User: What is the target, and how does the starting design sit on it?

The target is the exodeoxyribonuclease 7 small subunit from Anaerolineaceae: MTKKTTAITQTPVEELSYEQAYAELDGIVALLEQEQTDLEATIGWFERGQALAKHCQQLLDQAELRIRTLGGELPEDKSDDV

The starting binder is a 71-residue minibinder: SSKEALEILSELRQMLLQRLEELAELARKVLEENASNPEVAEELKEIIKSMEEHIESMKKSIEEIKRILSQ

The predicted pose of the binder on its target:
């Protein structure tokens, strides 16, 4: 059962869509800019923000593969000599 | 510090925007090369539209955050 996801959540990052992960990253950036009274919270939000950004990058890699596949390029794991 | 964290995350977000812009351009090129295949073209048009909407949203979000910081 998937927990409800919003802009800033405790949802495992790998369960988020690109849009959800980006929105949460954006929310974390805004939080860090406005209210920063707790060092432990800042560290936690920073670590989550980095994980969100990495997840977004992975989803973009997947989107690139899909685009290239639609264009007739096949993913090849044998770029090495055969 | 919290300012270093902000700078790092803001830069990562900007890199995501740049990468998404590059992928949207790639998708447009692939669409042009495959416009005669209706199933491929339809999916690429949907991908491009979604990517362009996300790009615009990300740019507006970055601008809004800068506006808030200057309050």
């Amino acid at each position: 059962m998937t927990k409800k996801t919003t802009a800033i959540t405790q949802t495992p990052v790998e369960e988020l869509s690109y849009e959800q992960a980006y929105a949460e990253l954006d929310g974390i950036v805004a939080l860090l800019e406005q209210e920063q009274t707790d060092l432990e919270a800042t560290i936690g939000w920073f670590e989550r923000g980095q994980a969100l950004a990495k997840h977004c990058q992975q989803l973009l890699d997947q989107a690139e593969l899909r685009i290239r596949t639609l264009g007739g390029e096949l993913p090849e794991d044998k770029s090495d000599d055969v | 510090s919290s300012k270093e964290a902000l700078e790092i995350l803001s830069e990562l977000r900007q890199m995501l925007l740049q990468r998404l812009e590059e992928l949207a351009e790639l998708a447009r090129k692939v669409l042009e090369e495959n416009a005669s295949n209706p199933e491929v073209a339809e999916e690429l048009k949907e991908i491009i539209k979604s990517m362009e909407e996300h790009i615009e949203s990300m740019k507006k979000s970055i601008e809004e955050i800068k506006r808030i910081l200057s309050q």

Advisor: The binder lays two helices against a helical target. The first runs a row of leucines along the target, from Phe46 to Ile67, while its Arg13 and Arg19 form salt bridges. The second touches target Tyr18, Tyr22 and Leu70, among others. Every structure and binding outcome here is computed, not measured.

User: What happens with binder Met58 to Ala and Glu64 to Arg?

Advisor: The design ranks higher and becomes the parent for further mutations. Ala58 packs on target Tyr22 as methionine does, and neither residue at position 64 holds a steady contact, so the contacts leave the gain unexplained.

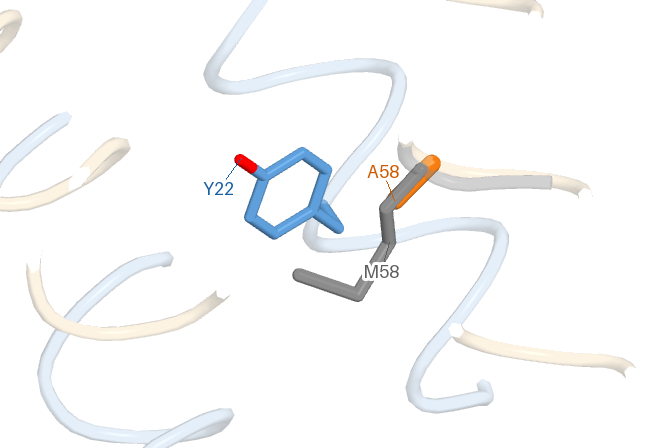
Met58 to Ala beside target Tyr22, with the old binder overlaid on the new pose, the old side chain gray, the new one orange and the target blue. Here and below, any dashes link polar atoms that lie close in one sampled model; the discussion ignores those that don't recur across predictions.

User: And His54 to Lys with Ile65 to Val?

Advisor: It ranks about the same, so the parent stays. Lys54 keeps histidine's contacts with target Tyr18 and Glu19, while the smaller Val65 touches target Ala30 instead of Asp26.

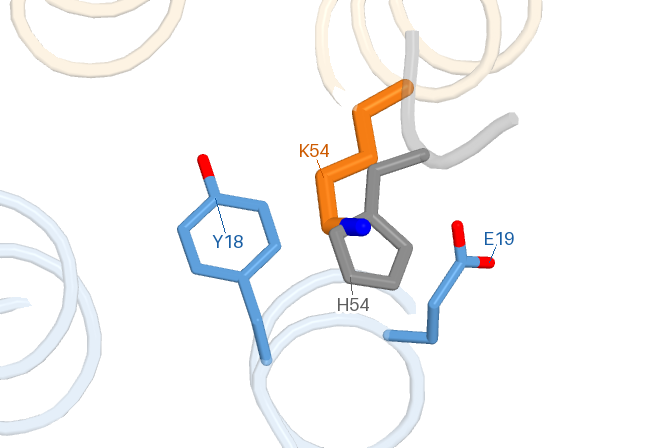
His54 to Lys, with target Tyr18 and Glu19.

User: How about Arg13 to Ile, Lys45 to Arg and Ile68 to His?

Advisor: This one ranks far higher, and all three mutations carry forward. Ile13 gives up arginine's salt bridge to target Asp26, backbone hydrogen bond to Tyr22 and contact with Val29, but still packs on Tyr22 and Leu25. That greasy patch may suit a compact hydrophobic side chain better than a charged one. His68 reaches target Glu33, which isoleucine does not, and position 45 stays off the interface. Binder Ser61 also gains a hydrogen bond to target Tyr22. No single mutation can be given the credit.

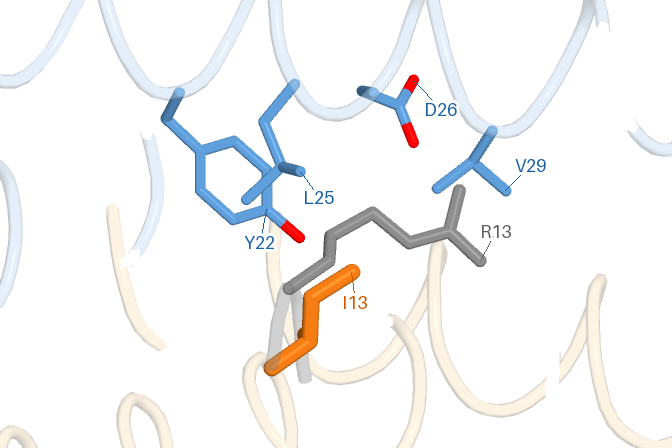
Arg13 to Ile, with target Tyr22, Leu25, Asp26 and Val29.

User: What do Leu16 to Ala and His68 to Ile do?

Advisor: They rank worse than the parent. Leu16 packs on target Tyr22, Cys56 and Gln57, whereas alanine only grazes Gln57 and Leu60, probably leaving a gap. Ile68 still touches target Glu33, though it cannot offer that acid a polar partner.

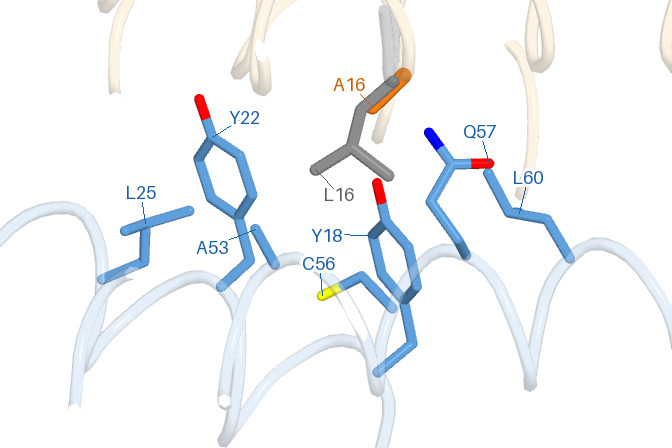
Leu16 to Ala, with target Tyr22, Cys56, Gln57 and Leu60.

User: What about Ser2 to Trp, Leu23 to Met and Ile65 to Asn?

Advisor: The design ranks lower. Trp2 reaches target Leu32, Glu35 and Gln36, and Met23 adds Ala63 and Ile67 to leucine's contacts. Asn65 trades packing on target Val29 for a hydrogen bond to Glu33. Meanwhile, binder Leu9 loses target Leu25 and binder Met51 loses Leu60, so the new contacts may come at the expense of central packing.

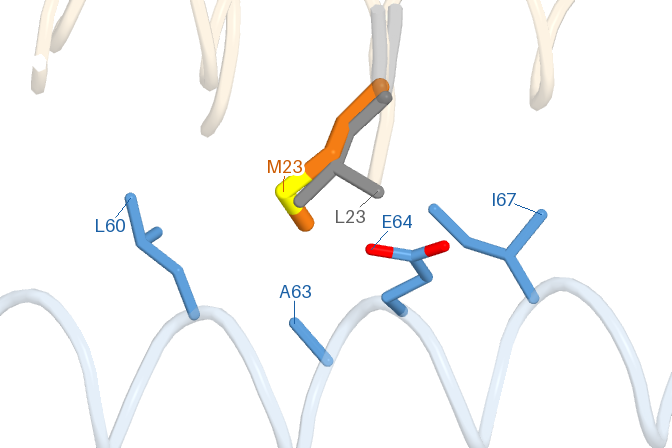
Leu23 to Met, with target Leu60, Ala63, Glu64 and Ile67.

User: How do Leu26 to Ser, Ala58 to Phe and Arg64 to His fare?

Advisor: Together they rank far worse. Ser26 loses leucine's hold on target Ile67 and Arg68. In this parent, Arg64 forms salt bridges with target Asp26 and Glu33; the shorter, mostly neutral histidine manages only a hydrogen bond to Glu33. Phe58 packs on target Tyr18 and Tyr22, but binder Leu9 and Ile13 lose contacts. Any of these changes could contribute.

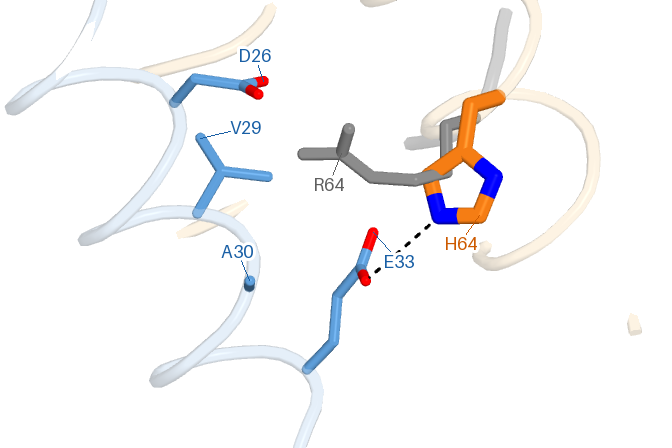
Arg64 to His, with target Asp26 and Glu33.

User: And Leu6 to Tyr with Val40 to Lys?

Advisor: The ranking hardly moves. Tyr6 covers the same target residues as leucine: Val29, Leu32 and Glu33. Lys40 keeps the packing on target Leu70 and adds a hydrogen bond to its backbone, without evident benefit.

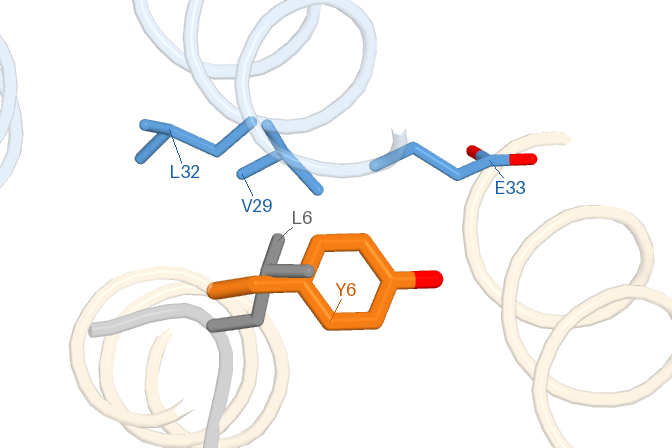
Leu6 to Tyr, with target Val29, Leu32 and Glu33.

User: What comes of Met15 to Ile and Val40 to His?

Advisor: It ranks level with the parent. Either residue at position 15 just brushes target Gln57. His40, like lysine, packs on target Leu70 and hydrogen-bonds to its backbone, suggesting a tolerant edge position.

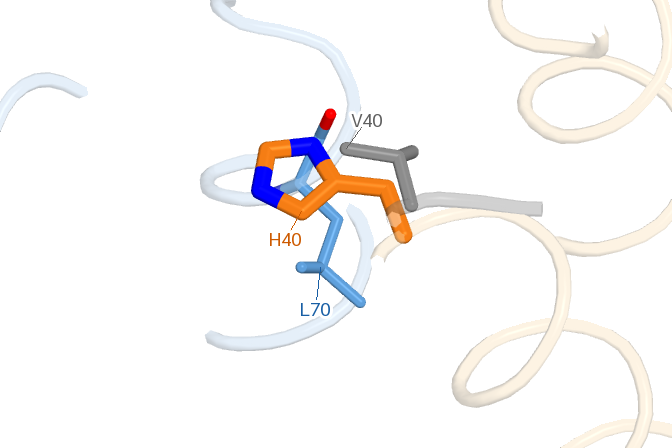
Val40 to His, with target Leu70.

User: What about Leu12 to Met, Glu43 to Lys and Ile65 to Val?

Advisor: The rank is essentially unchanged. Met12 preserves the packing on target Gln50 and Ala53, while Val65 loosens the contact with Val29. Lys43 loses the salt bridge to target Arg66 but stays on Leu70, so that charge pair seems dispensable.

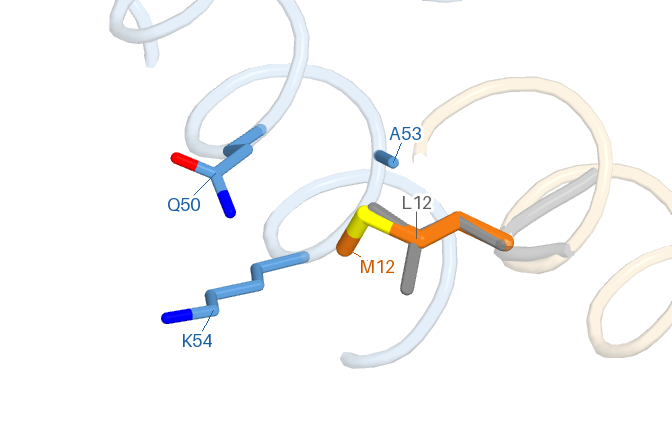
Leu12 to Met, with target Gln50, Ala53 and Lys54.

User: And Ser2 to Trp with Ser61 to Trp?

Advisor: That pair ranks lower. Trp2 lands on target Leu39 and Ile43. Trp61 keeps serine's hydrogen bond to target Asp26, loses the one to Tyr22, and spreads across Tyr22, Leu25 and Val29. Binder Leu6 moves from target Val29 and Glu33 to Phe46, suggesting that the added bulk displaces the first helix.

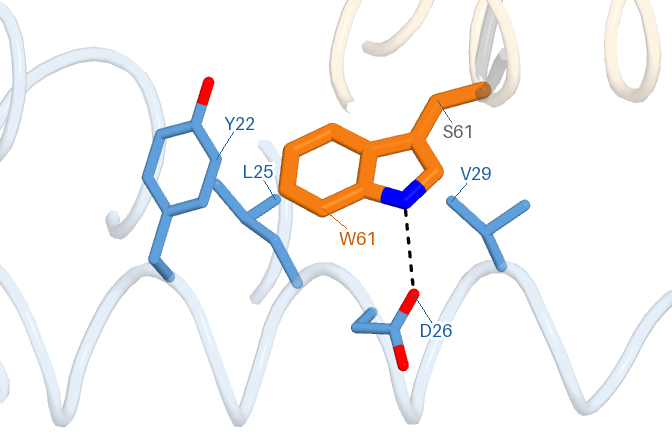
Ser61 to Trp, with target Tyr22, Leu25, Asp26 and Val29, and the old binder overlaid on the new pose.

User: How does Leu6 to Met with Glu43 to Gln compare?

Advisor: It ranks alongside the parent. Met6 keeps target Glu33 but loses Val29 and Leu32. Gln43 replaces the salt bridge to target Arg66 with a hydrogen bond and still packs on Leu70.

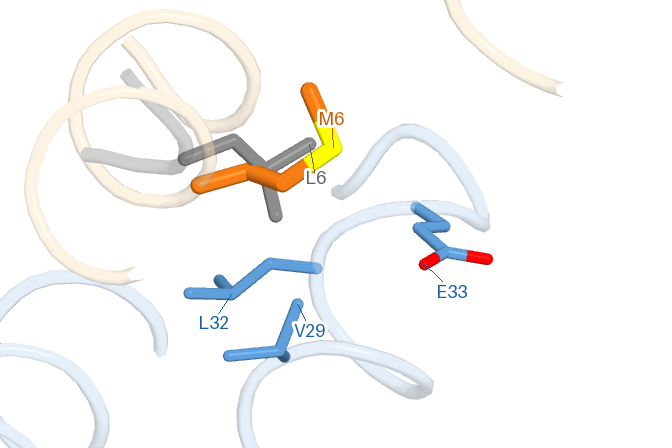
Leu6 to Met, with target Val29, Leu32 and Glu33.

User: What about Leu16 to Met, Arg19 to Ala and Val30 to Tyr?

Advisor: There is no real change in rank. Met16 retains leucine's contacts and adds target Tyr18 and Ala53. Ala19 loses the salt bridges to target Asp61 and Glu64, while Tyr30 stays on Ile67, reaches Gly71 and hydrogen-bonds to Glu73. Gains and losses may cancel.

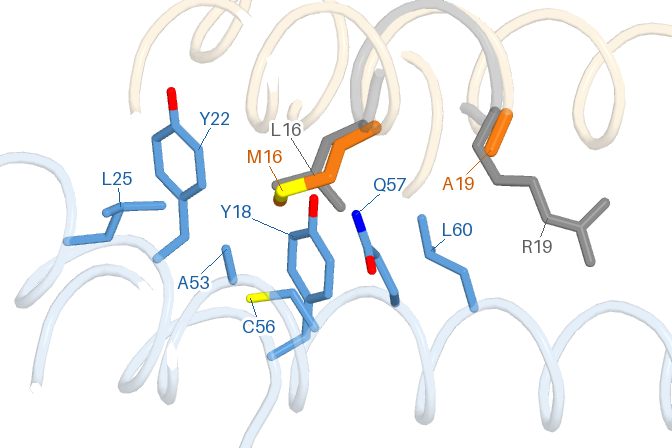
Leu16 to Met and Arg19 to Ala, with target Tyr18, Tyr22, Cys56, Gln57 and Leu60.

User: And Ala5 to Phe, Leu20 to Gly and Ile47 to Val?

Advisor: The design holds about the same rank. Phe5 extends from target Phe46 to Thr42 and Ile43, Gly20 all but loses Leu60, and Val47 still packs on Ile67. The larger ring might offset the missing leucine.

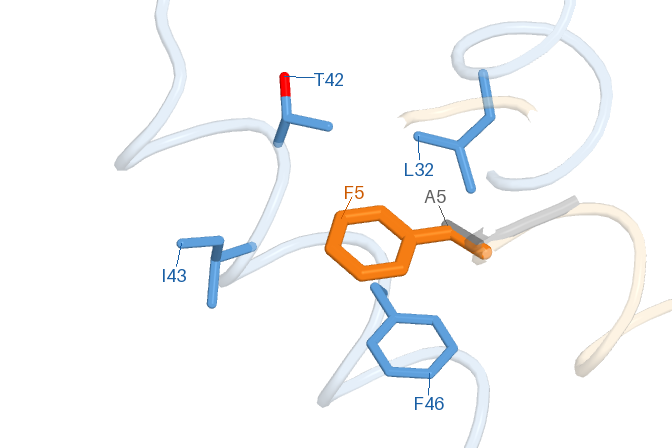
Ala5 to Phe, with target Thr42, Ile43 and Phe46.

User: What happens with Leu16 to Asp, Leu20 to Met and Leu26 to Gln?

Advisor: The result ranks worse. Asp16 hydrogen-bonds to target Tyr18 but abandons leucine's packing, and a charge is probably costly in that largely nonpolar site. Met20 keeps target Leu60 and adds Tyr18, while Gln26 keeps Ile67 but loses Arg68.

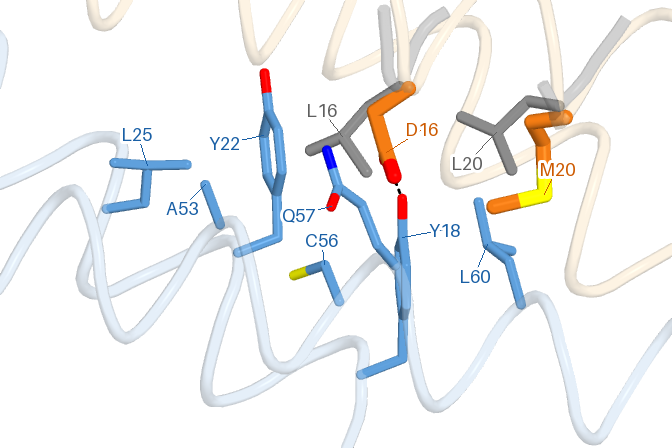
Leu16 to Asp and Leu20 to Met, with target Tyr18, Tyr22, Cys56, Gln57 and Leu60.

User: How about Glu43 to Leu with Ile65 to Val?

Advisor: It ranks much like the parent. Leu43 packs on target Leu70 without the salt bridge to Arg66, and Val65 only skims Val29 and Glu33.

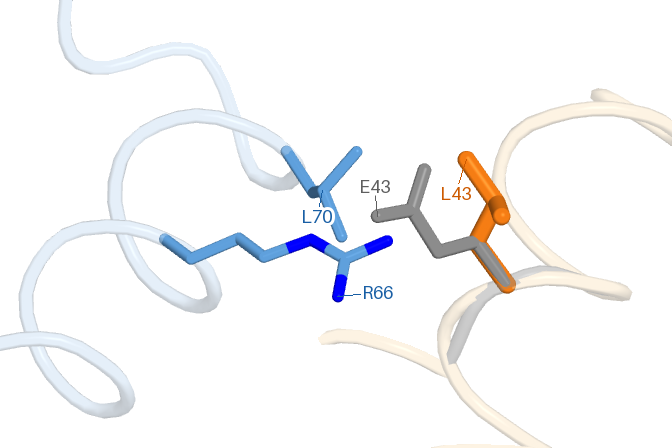
Glu43 to Leu, with target Arg66 and Leu70.

User: And Met15 to Gln with Ser57 to Glu?

Advisor: The ranking stays about where it is. Gln15 grazes target Gln57 as methionine does, and Glu57 packs on target Tyr22 as serine does.

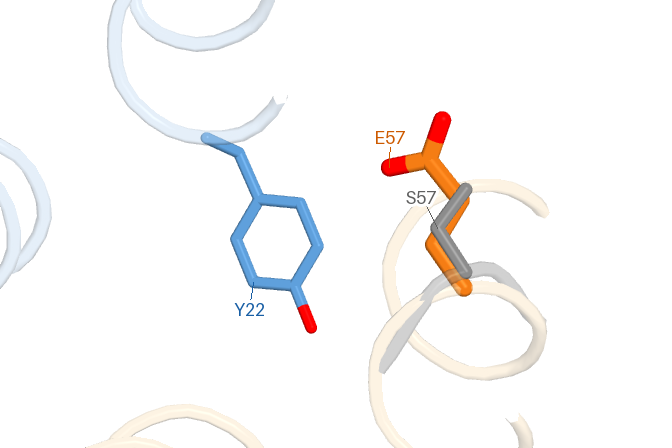
Ser57 to Glu, with target Tyr22.

User: Which design is best overall?

Advisor: It carries Arg13 to Ile, Lys45 to Arg, Met58 to Ala, Glu64 to Arg and Ile68 to His. It ranks far higher than the start, with a confidently predicted interface.

Its sequence is: SSKEALEILSELIQMLLQRLEELAELARKVLEENASNPEVAEELREIIKSMEEHIESAKKSIERIKRHLSQ

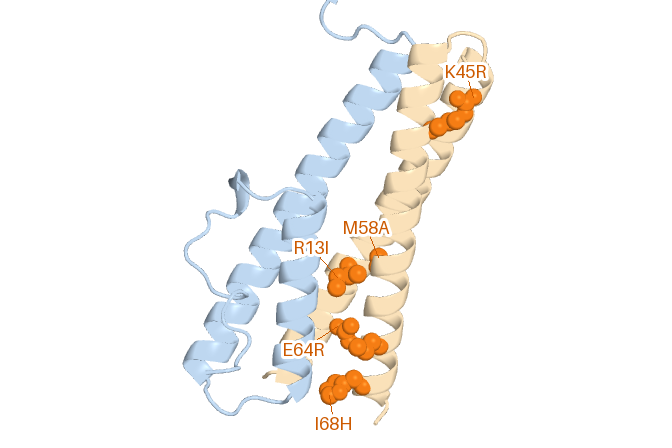
The final complex, with the target pale blue, the binder pale orange and the mutated side chains as orange spheres.

User: So what does this target want from a binder?

Advisor: The predictions favor a hydrophobic stripe along the binder's first helix: Leu9 on target Leu25 and Phe46, Ile13 on Tyr22 and Leu25, leucine or methionine at 16 on Tyr22 and Cys56, Leu23 on Leu60, and Leu26 on Ile67. On the second helix, they favor a small Ser61 hydrogen-bonding to target Tyr22 and Asp26, Arg64 pairing with Asp26 and Glu33, and His68 beside Glu33. Binder positions 6, 15, 40 and 43 appear tolerant.

Lower-ranking designs caution against alanine or aspartate at binder position 16, polar residues at 26, and bulky aromatics at 2, 58 or 61. Because the mutations come in groups, these assignments remain inferences.